# Antibody substitutions against a helical face of AAR022Wp

This site on AAR022Wp, a protein from Saccharomycetaceae, posed a problem of mixed chemistry. Its helices presented leucines and aromatic rings among serines, threonines and charged side chains. An antibody Fv had to cover the nonpolar surface without leaving the neighbouring polar groups short of partners.

Target sequence: MTEEPVTKKKRVEGRDGVRPSPTADEPGMPRSTLYISNLNDQVKISTLRTNLYLLFSTFGEVLRIAMSPKLRGQAFVVLSTVDEANLAMISLKDESFFGKPLRIQFSKSDMKEV

Starting Fv: VH: EVKLVESGGGLVQPGGSLSLSCAASGFTFSSSLMTWVRQPPGKALEWLALIIEFENIVTTEYSASVKGRFTISRDNSQSILYLQMNALRAEDSATYYCTRARRKYNTPDYWGQGTTLTVSS VL: DIQMTQSPASLSVSVGETVTITCRATKNIYNVLAWYQQKQGRSPQLLVYAASKLADGVPSRFSGSGSGTQFSLRINSLQSEDFGNYYCQHNLYFRLTFGGGTKLEIK

Structure prediction before any mutation:
């Protein structure tokens, strides 16, 4: 139970083209790919992608941002290392992004865990 | 080798305008995070603005001290960063630096030599 | 707005001493902090990024530490070329804010 956000804390799940799907059975196996949800779907995907790039680059090298019109309000952000991804997730949870708090978790991989 | 060369500084009267340029080479300019930082004589560094273009969408941010008066822009074909400065004030007198920020951590890691603006009557 | 308070404002020390400069943020900035050195008449140079990672070519006598709201730059066995100004800087949420600086002078 999450009770009191300090700045706008929220959690959500979803996926986009990336093979890992959200499974909530583990507390987020650390991976270099982050799953982002609760994005403002009234903002163009291209605008969201560029601003996600700028924001997440604060914490590491962003290799790819995957978004799809089929997965509204969702994105996958791939950073170069698991440590960078972990820092970004911890640092940016509930950060207000186009008027809505970000929800961030590690994506699930079907190959091997990092 | 990354190279940044600022130009366009000079003497301007209060209320005037001036455009600074920064010629960039040695890196992929169009995908880089670029910033302007200034330093009044004998004072601390002050960040002013940043610009990045991703998938043809330009994102800019400004410090409160210059928002509404200064405009950052770029010309990707010539690899030139610009800072248009309007409504200049005496407190805008400074050395102005162009920076490229690292792709990681958005941290300015290359700085030009600076160009000096003096605003006086 | 995240403000950065850097201390001390100046230090007068001798070659060979160990120096610690601190930087405090008004809000949690995690490890999103860099340190710069600026020698007289020169452009700033990056020393440390991500609070503790040394930039290329920076001597190992420099080290950064801290997280959250309190950060330090340590210079062990100070050399004559280390005198100058030092600035901390955060870039959390696209707000690149510098501290007020620390002037490091030879005693």

All structures and binding changes described here came from a computational model, and none was observed experimentally. Heavy- and light-chain residues carry the prefixes H: and L:, and target residues carry none. Numbering runs sequentially along each chain rather than by an antibody scheme. Each design was compared with its parent, the best sequence up to that point.

## The light-chain loops and the face around L54 and F59

L:Y93→I/L:F94→A was predicted to be neutral, so the starting Fv remained the parent. In CDR-L3, L:Y93 had rested against L55 and E95 and hydrogen-bonded to E95. Isoleucine kept only the L55 contact, while alanine at L:94 still reached L54. Neither ring appeared essential in this arrangement.

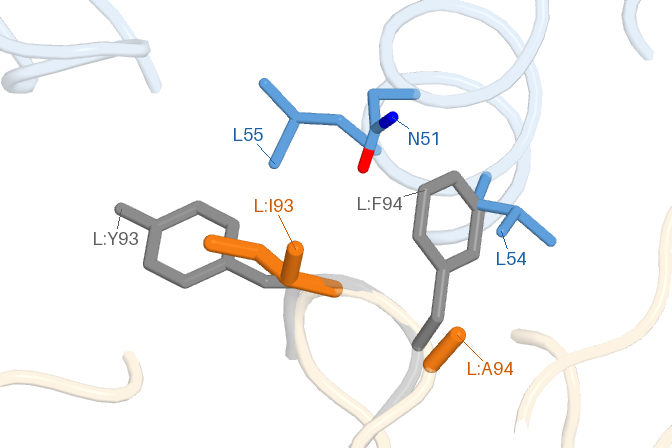
L:Y93→I/L:F94→A near N51, L54 and L55, with the old binder overlaid on the new pose, old side chains in gray, new ones in orange and target residues in blue. Only one of the repeated predictions is pictured each time, with dashes for its possible hydrogen bonds; the text goes by what most predictions agree on, which may be fewer bonds.

L:V32→F/L:F94→M was expected to hurt and was not kept. L:V32, in CDR-L1, had sat against T58 and F59, and L:F94 against L54. The model could not place the new complex reliably, so no contacts explained the result. A ring might have crowded the space that valine filled, but the methionine could not be ruled out.

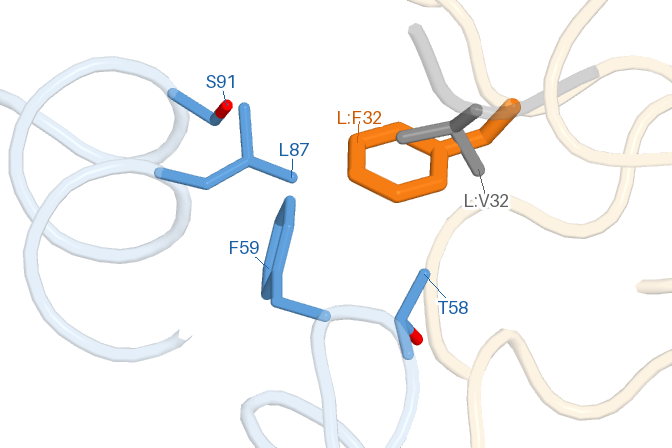
L:V32→F with T58, F59, L87 and S91.

The prediction for L:L92→G/L:F94→Y was neutral, leaving the parent unchanged. L:L92 had only grazed T58 and F59, so glycine probably gave up little. Tyrosine at L:94 extended the L54 contact to N51 and F97. Meanwhile L:Y30 gained L87 and I90 but lost its hydrogen bond to the S91 backbone, and L:Y93 lost its bond to E95. These gains and losses may have cancelled.

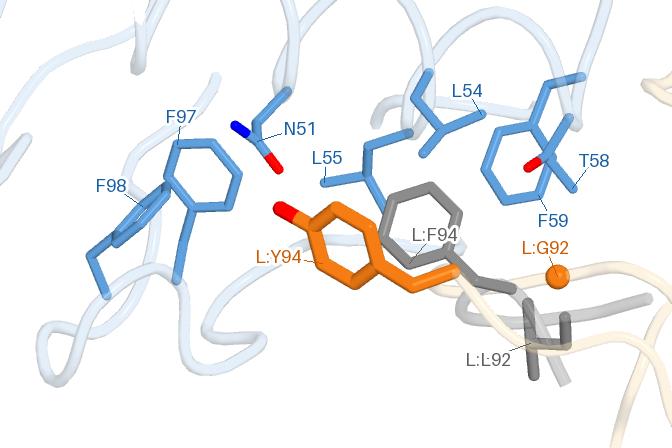
L:L92→G/L:F94→Y with L54, T58, F59, F97 and neighbouring target residues.

## CDR-H2 and the light chain on either side of the site

H:F54→W/L:Y30→R/L:Y93→L was expected neither to help nor to hurt, and was not adopted. In CDR-H2, H:F54 had lain against R49 and Y53. The larger tryptophan added T50 and I65, and its backbone hydrogen-bonded to T50. Arginine at L:30 replaced the tyrosine's bond to the S91 backbone with bonds to S91 and the I90 backbone. Leucine at L:93 touched E95 but lost the hydrogen bond to it and the L55 contact. The added contacts brought no net predicted gain.

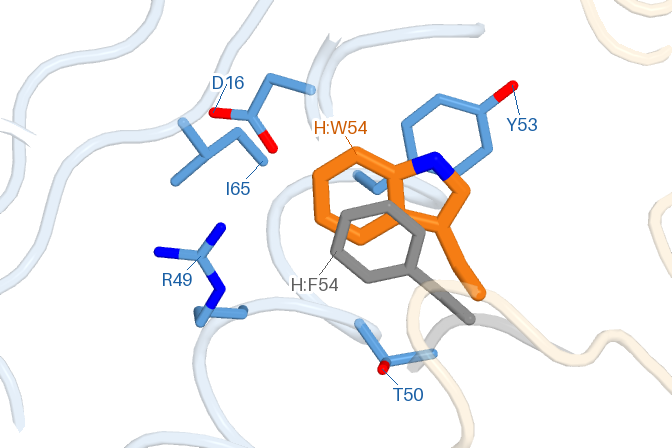
H:F54→W with D16, R49, T50, Y53 and I65.

H:S31→A/L:L92→Y was predicted to be beneficial and became the parent. Neither residue at H:31, in CDR-H1, made a persistent target contact. At L:92, where leucine had been marginal, tyrosine lay against L55, T58 and F59 and hydrogen-bonded to E95. A ring tipped with a hydroxyl suits a nonpolar patch bordered by a carboxylate, making this the likelier cause, although it was not tested alone. The Fv also repositioned: H:F54 reached V62 and L63, L:K27 formed a salt bridge with E95, and L:Y93 gave up its bond to that glutamate.

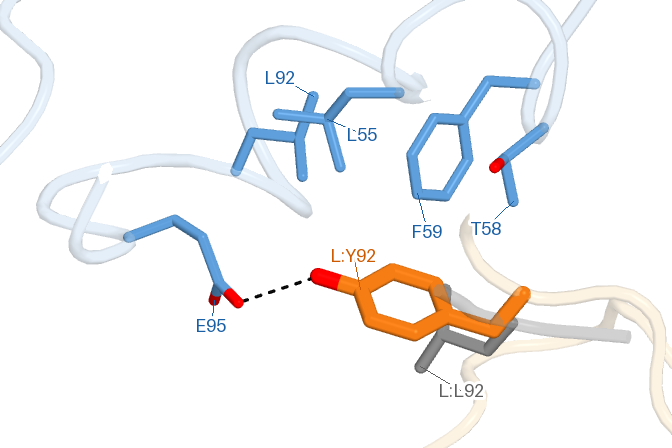
L:L92→Y with L55, T58, F59, L92 and E95.

H:F54→L/H:Y105→G/L:Y93→I came out as deleterious in the prediction and was dropped. H:F54 had by now spanned Y53 and V62 through I65, whereas leucine held only Y53. Glycine at H:105, in CDR-H3, made a backbone hydrogen bond with S57, which the tyrosine had merely brushed. L:Y93 had bonded to N51 and, through its backbone, to T58, while touching L54 and L55; isoleucine retained only L55. The binding geometry changed, and L:Y92 lost L55 and E95. The isoleucine tolerated earlier may have cost more now that L:Y93 had new partners, though the other substitutions could also have been responsible.

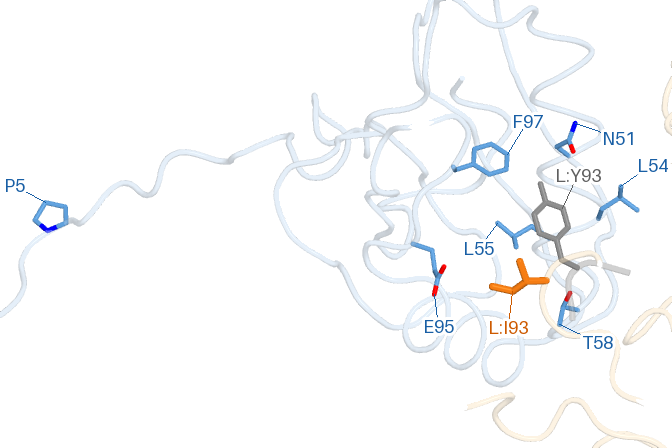
L:Y93→I with N51, L54, L55, T58 and neighbouring target residues.

L:Y30→F/L:F94→A was expected to help, and both substitutions were carried forward. Phenylalanine at L:30 preserved the contacts with F59 and S91, without the hydrogen bond to the S91 backbone. Alanine at L:94 only skimmed L54 and T58, where the ring had pressed against L54 and S57. New hydrogen bonds joined H:T59 to T50 and H:N106 to S57. The substituted residues themselves gained little, so any benefit may have come from how the other loops settled.

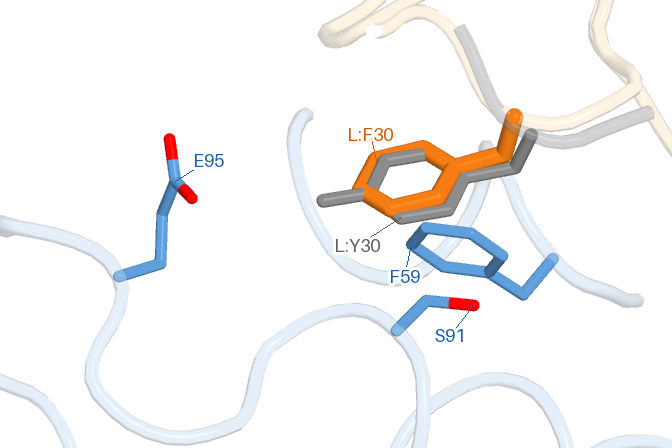
L:Y30→F with F59, S91 and E95.

H:E55→D/L:F30→K/L:N31→I was predicted to be deleterious, and the parent stood. H:E55 had formed a salt bridge with R49, touched R64 and hydrogen-bonded to the I65 backbone. Aspartate, one methylene shorter, kept only the salt bridge. Lysine at L:30 paired with E95 and still touched S91 but lost F59, while isoleucine gave the previously unengaged L:31 a contact with L87. The shorter acid or the missing ring could have outweighed these additions.

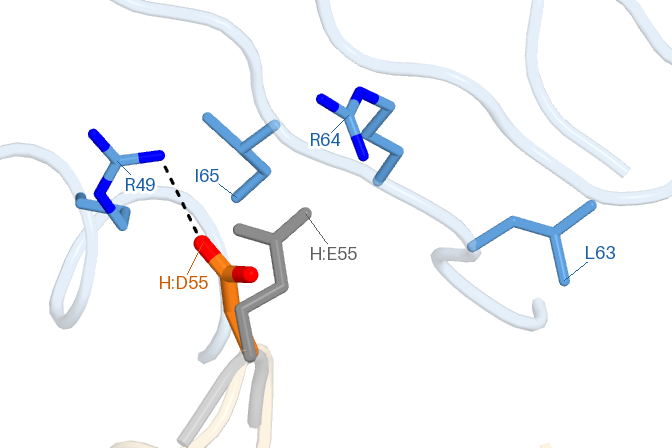
H:E55→D with R49, L63, R64 and I65.

## CDR-L3 at the patch between L55 and E95

H:I52→L/L:Y92→L was expected to hurt and was set aside. Leucine at H:52 added L54 to the existing Y53 contact. In the parent, L:Y92 had touched L55, T58 and the target's L92 and bonded to E95; restoring leucine left only glancing contact with T58 and F59. L:Y93 also lost N51, suggesting that the tyrosine at L:92 had helped position its neighbour.

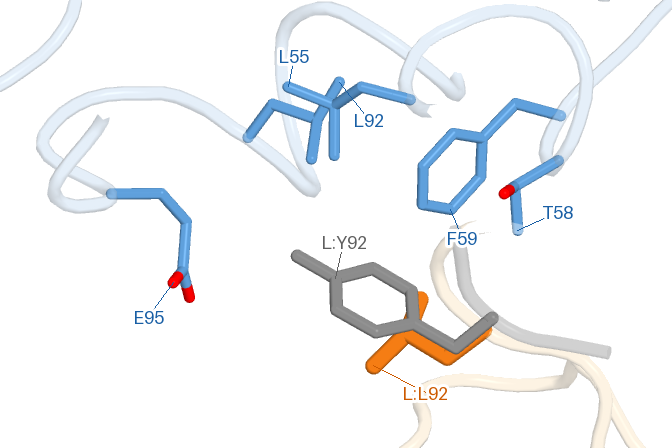
L:Y92→L with L55, T58, F59, L92 and E95.

For H:Y105→F/L:Y92→K/L:A94→F, the predicted effect was strongly deleterious, and the design was discarded. Phenylalanine at H:105 gained F59 and a backbone bond with S57, and the restored ring at L:94 met L54. Lysine at L:92, however, found no lasting partner in place of the tyrosine's contacts. The bonds from H:N106 to S57 and L:Y93 to N51 also disappeared. Vacating the patch beside L55 was a plausible major cost.

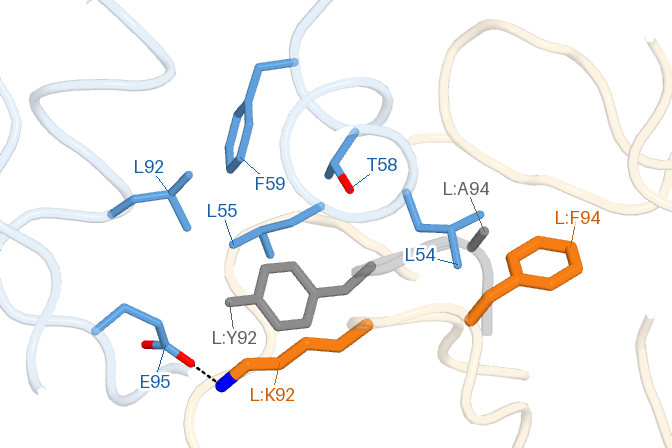
L:Y92→K/L:A94→F with L54, L55, T58, F59, L92 and E95.

H:E55→D/L:Y92→L was predicted to be deleterious and did not replace the parent. Aspartate again held R49 but lost R64 and I65. Leucine at L:92 touched only L55 and had no hydroxyl to offer E95, while L:Y93 lost N51 and its backbone bond to T58. Both substitutions had appeared in other unfavorable designs, so their shares could not be separated.

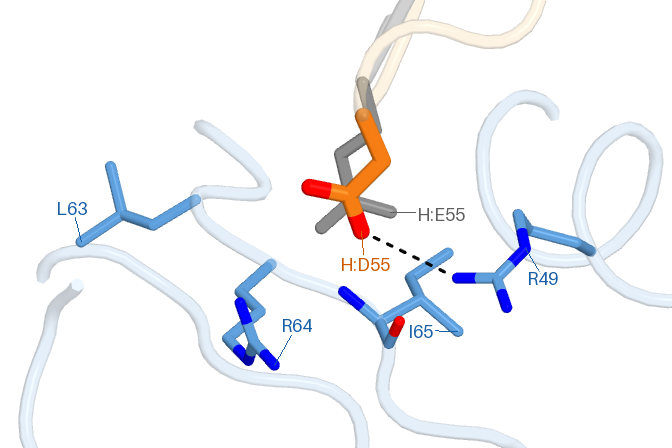
H:E55→D with R49, L63, R64 and I65.

The model expected L:F30→L/L:Y92→K to hurt, and the pair was not retained. Leucine at L:30 kept S91 but no longer reached F59. This time lysine at L:92 touched L55 and formed a salt bridge with E95, yet it missed T58 and the target's L92. L:Y93 again lost its bonds to N51 and T58. Charge pairing apparently did not make up for the two rings removed.

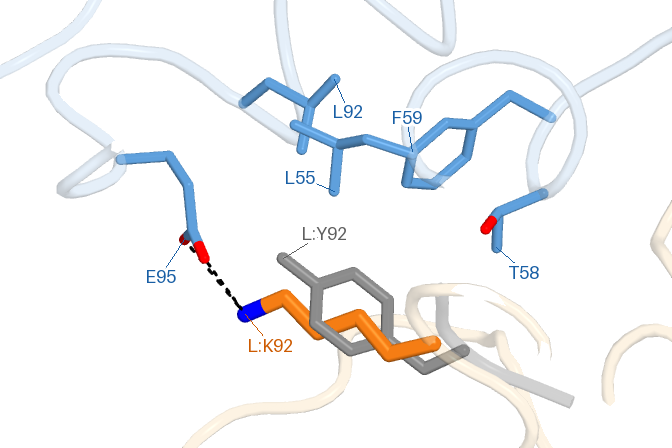
L:Y92→K with L55, T58, F59, L92 and E95.

## The heavy-chain loops around Y53 and E61

H:F54→W/L:Y92→R was expected to hurt substantially and was rejected. Tryptophan kept Y53, R64 and I65 but exchanged V62 and L63 for R49. Arginine at L:92 paired with E95 without any of the tyrosine's packing. The Fv moved, breaking the bonds from H:E55 to I65 and H:T59 to T50. Tryptophan had been tolerated in an earlier background, which cast more suspicion on the arginine without isolating it.

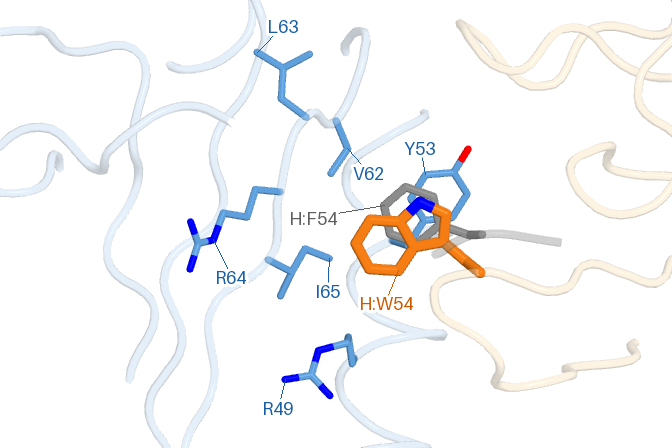
H:F54→W with R49, Y53, V62, L63, R64 and I65.

H:F54→Y/L:Y93→S was predicted to be deleterious, so the parent stayed. Tyrosine at H:54 kept Y53 and I65, traded V62 through R64 for R49 and T50, and bonded to the I65 backbone, which H:E55 released. Serine at L:93 preserved only the backbone bond to T58. It was too small to cover L54 and L55 and lost N51, a likely contributor to the decline.

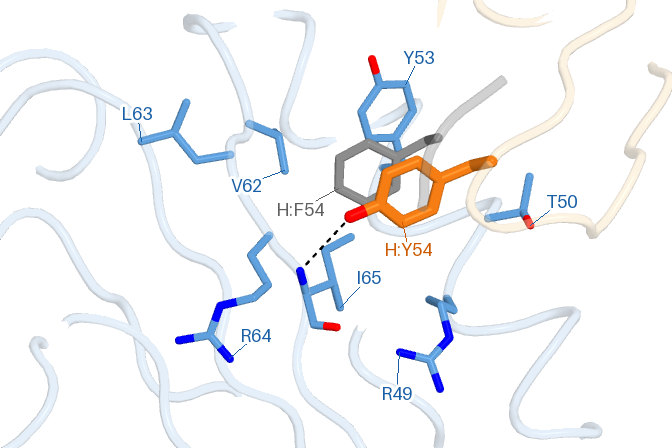
H:F54→Y with R49, T50, Y53, V62, L63, R64 and I65.

With H:F54→M/H:K104→H/L:A94→R, the prediction was beneficial, and this design became the parent. Methionine lay against T50 and Y53, giving up V62 through I65. Histidine at H:104 touched and hydrogen-bonded to E61, replacing the lysine's G60 contact and E84 salt bridge. Arginine at L:94 went beyond alanine's light touch, resting against L54 and bonding to N51, as suits a long aliphatic stem with a polar tip. H:L33 and H:I52 also closed onto L54, while H:E55 lost R64 and I65. Better coverage of L54 may explain the gain, but no single substitution could be credited.

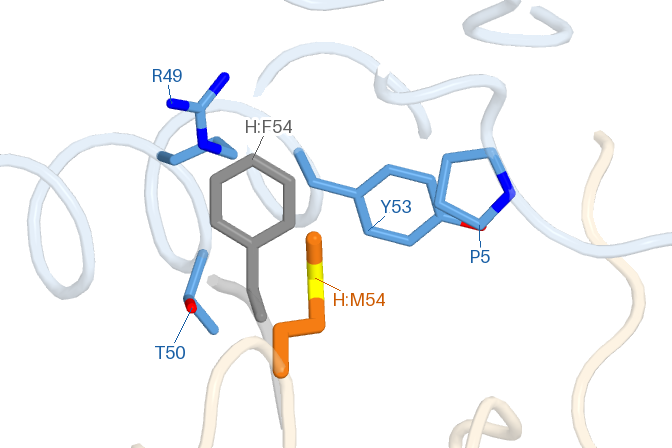
H:F54→M with P5, R49, T50 and Y53, the old binder overlaid on the new pose.

H:L33→R/H:R103→K/H:Y105→W was expected to hurt and was not taken forward. Arginine at H:33 lost the leucine's contact with L54 and only brushed S57. Lysine at H:103 kept the E61 salt bridge but not the bond to the V62 backbone. Tryptophan at H:105 reached L87 instead of F59 and G60, and its backbone bond moved from S57 to T58. The Fv sat differently, with H:M54 losing contact with T50 and H:E55 no longer lying against S46 and R49. The small gains at the edges apparently did not offset this disruption.

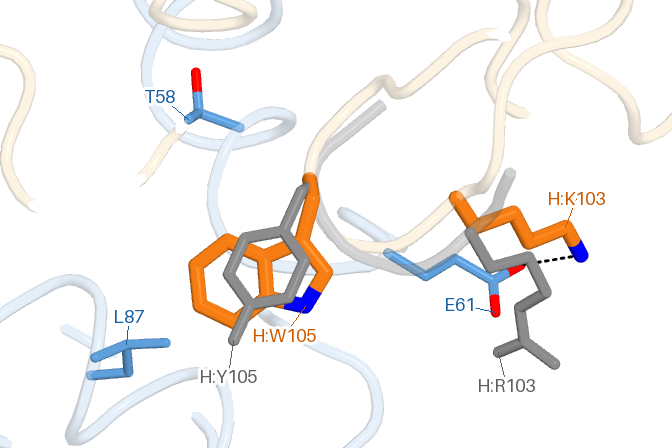
H:R103→K/H:Y105→W with T58, E61 and L87, the old binder overlaid on the new pose.

## The interface as a whole

The best design carried H:S31→A/H:F54→M/H:K104→H/L:Y30→F/L:L92→Y/L:F94→R. It was predicted to bind far better than the starting Fv, with moderate confidence in the modelled interface.

Final Fv: VH: EVKLVESGGGLVQPGGSLSLSCAASGFTFSASLMTWVRQPPGKALEWLALIIEMENIVTTEYSASVKGRFTISRDNSQSILYLQMNALRAEDSATYYCTRARRHYNTPDYWGQGTTLTVSS VL: DIQMTQSPASLSVSVGETVTITCRATKNIFNVLAWYQQKQGRSPQLLVYAASKLADGVPSRFSGSGSGTQFSLRINSLQSEDFGNYYCQHNYYRRLTFGGGTKLEIK

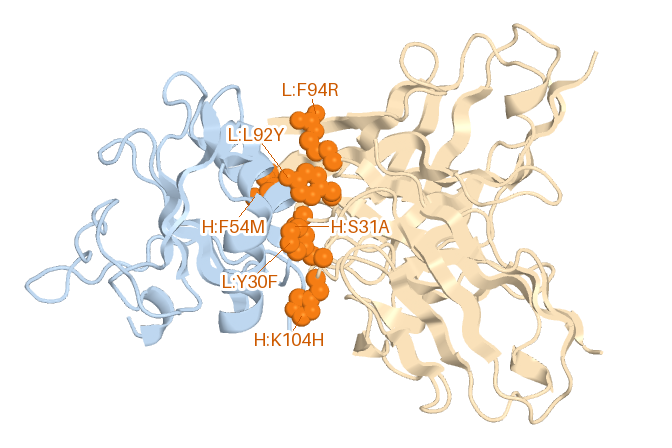
The final complex, with the target in pale blue, the binder in pale orange and side chains that differ from the start as orange spheres.

The predictions favored nonpolar cover over Y53, L54, L55 and F59, with polar partners around them. The most consistent preference was for tyrosine at L:92, covering L55, F59 and the target's L92 while bonding to E95. Every design that replaced it fared worse, although each carried other substitutions. Beside it, the favored residues were L:Y93, spanning N51, L54, L55 and F97, and L:R94, meeting N51 and L54. L:F30 and the compact L:V32 completed the light-chain surface.

On the heavy chain, the favored arrangement put aliphatic H:L33, H:I52 and H:M54 over Y53 and L54, with H:E55 paired to R49. H:R103 and H:H104 supplied donors to E61, while H:N106 and the H:Y105 backbone bonded to S57.

The predictions argued against trading the L:92 ring for a salt bridge to E95, or shrinking L:93 once L:Y92 was in place. More tentatively, they disfavored a shorter acid at H:55, bulk at L:32 and a charge at H:33.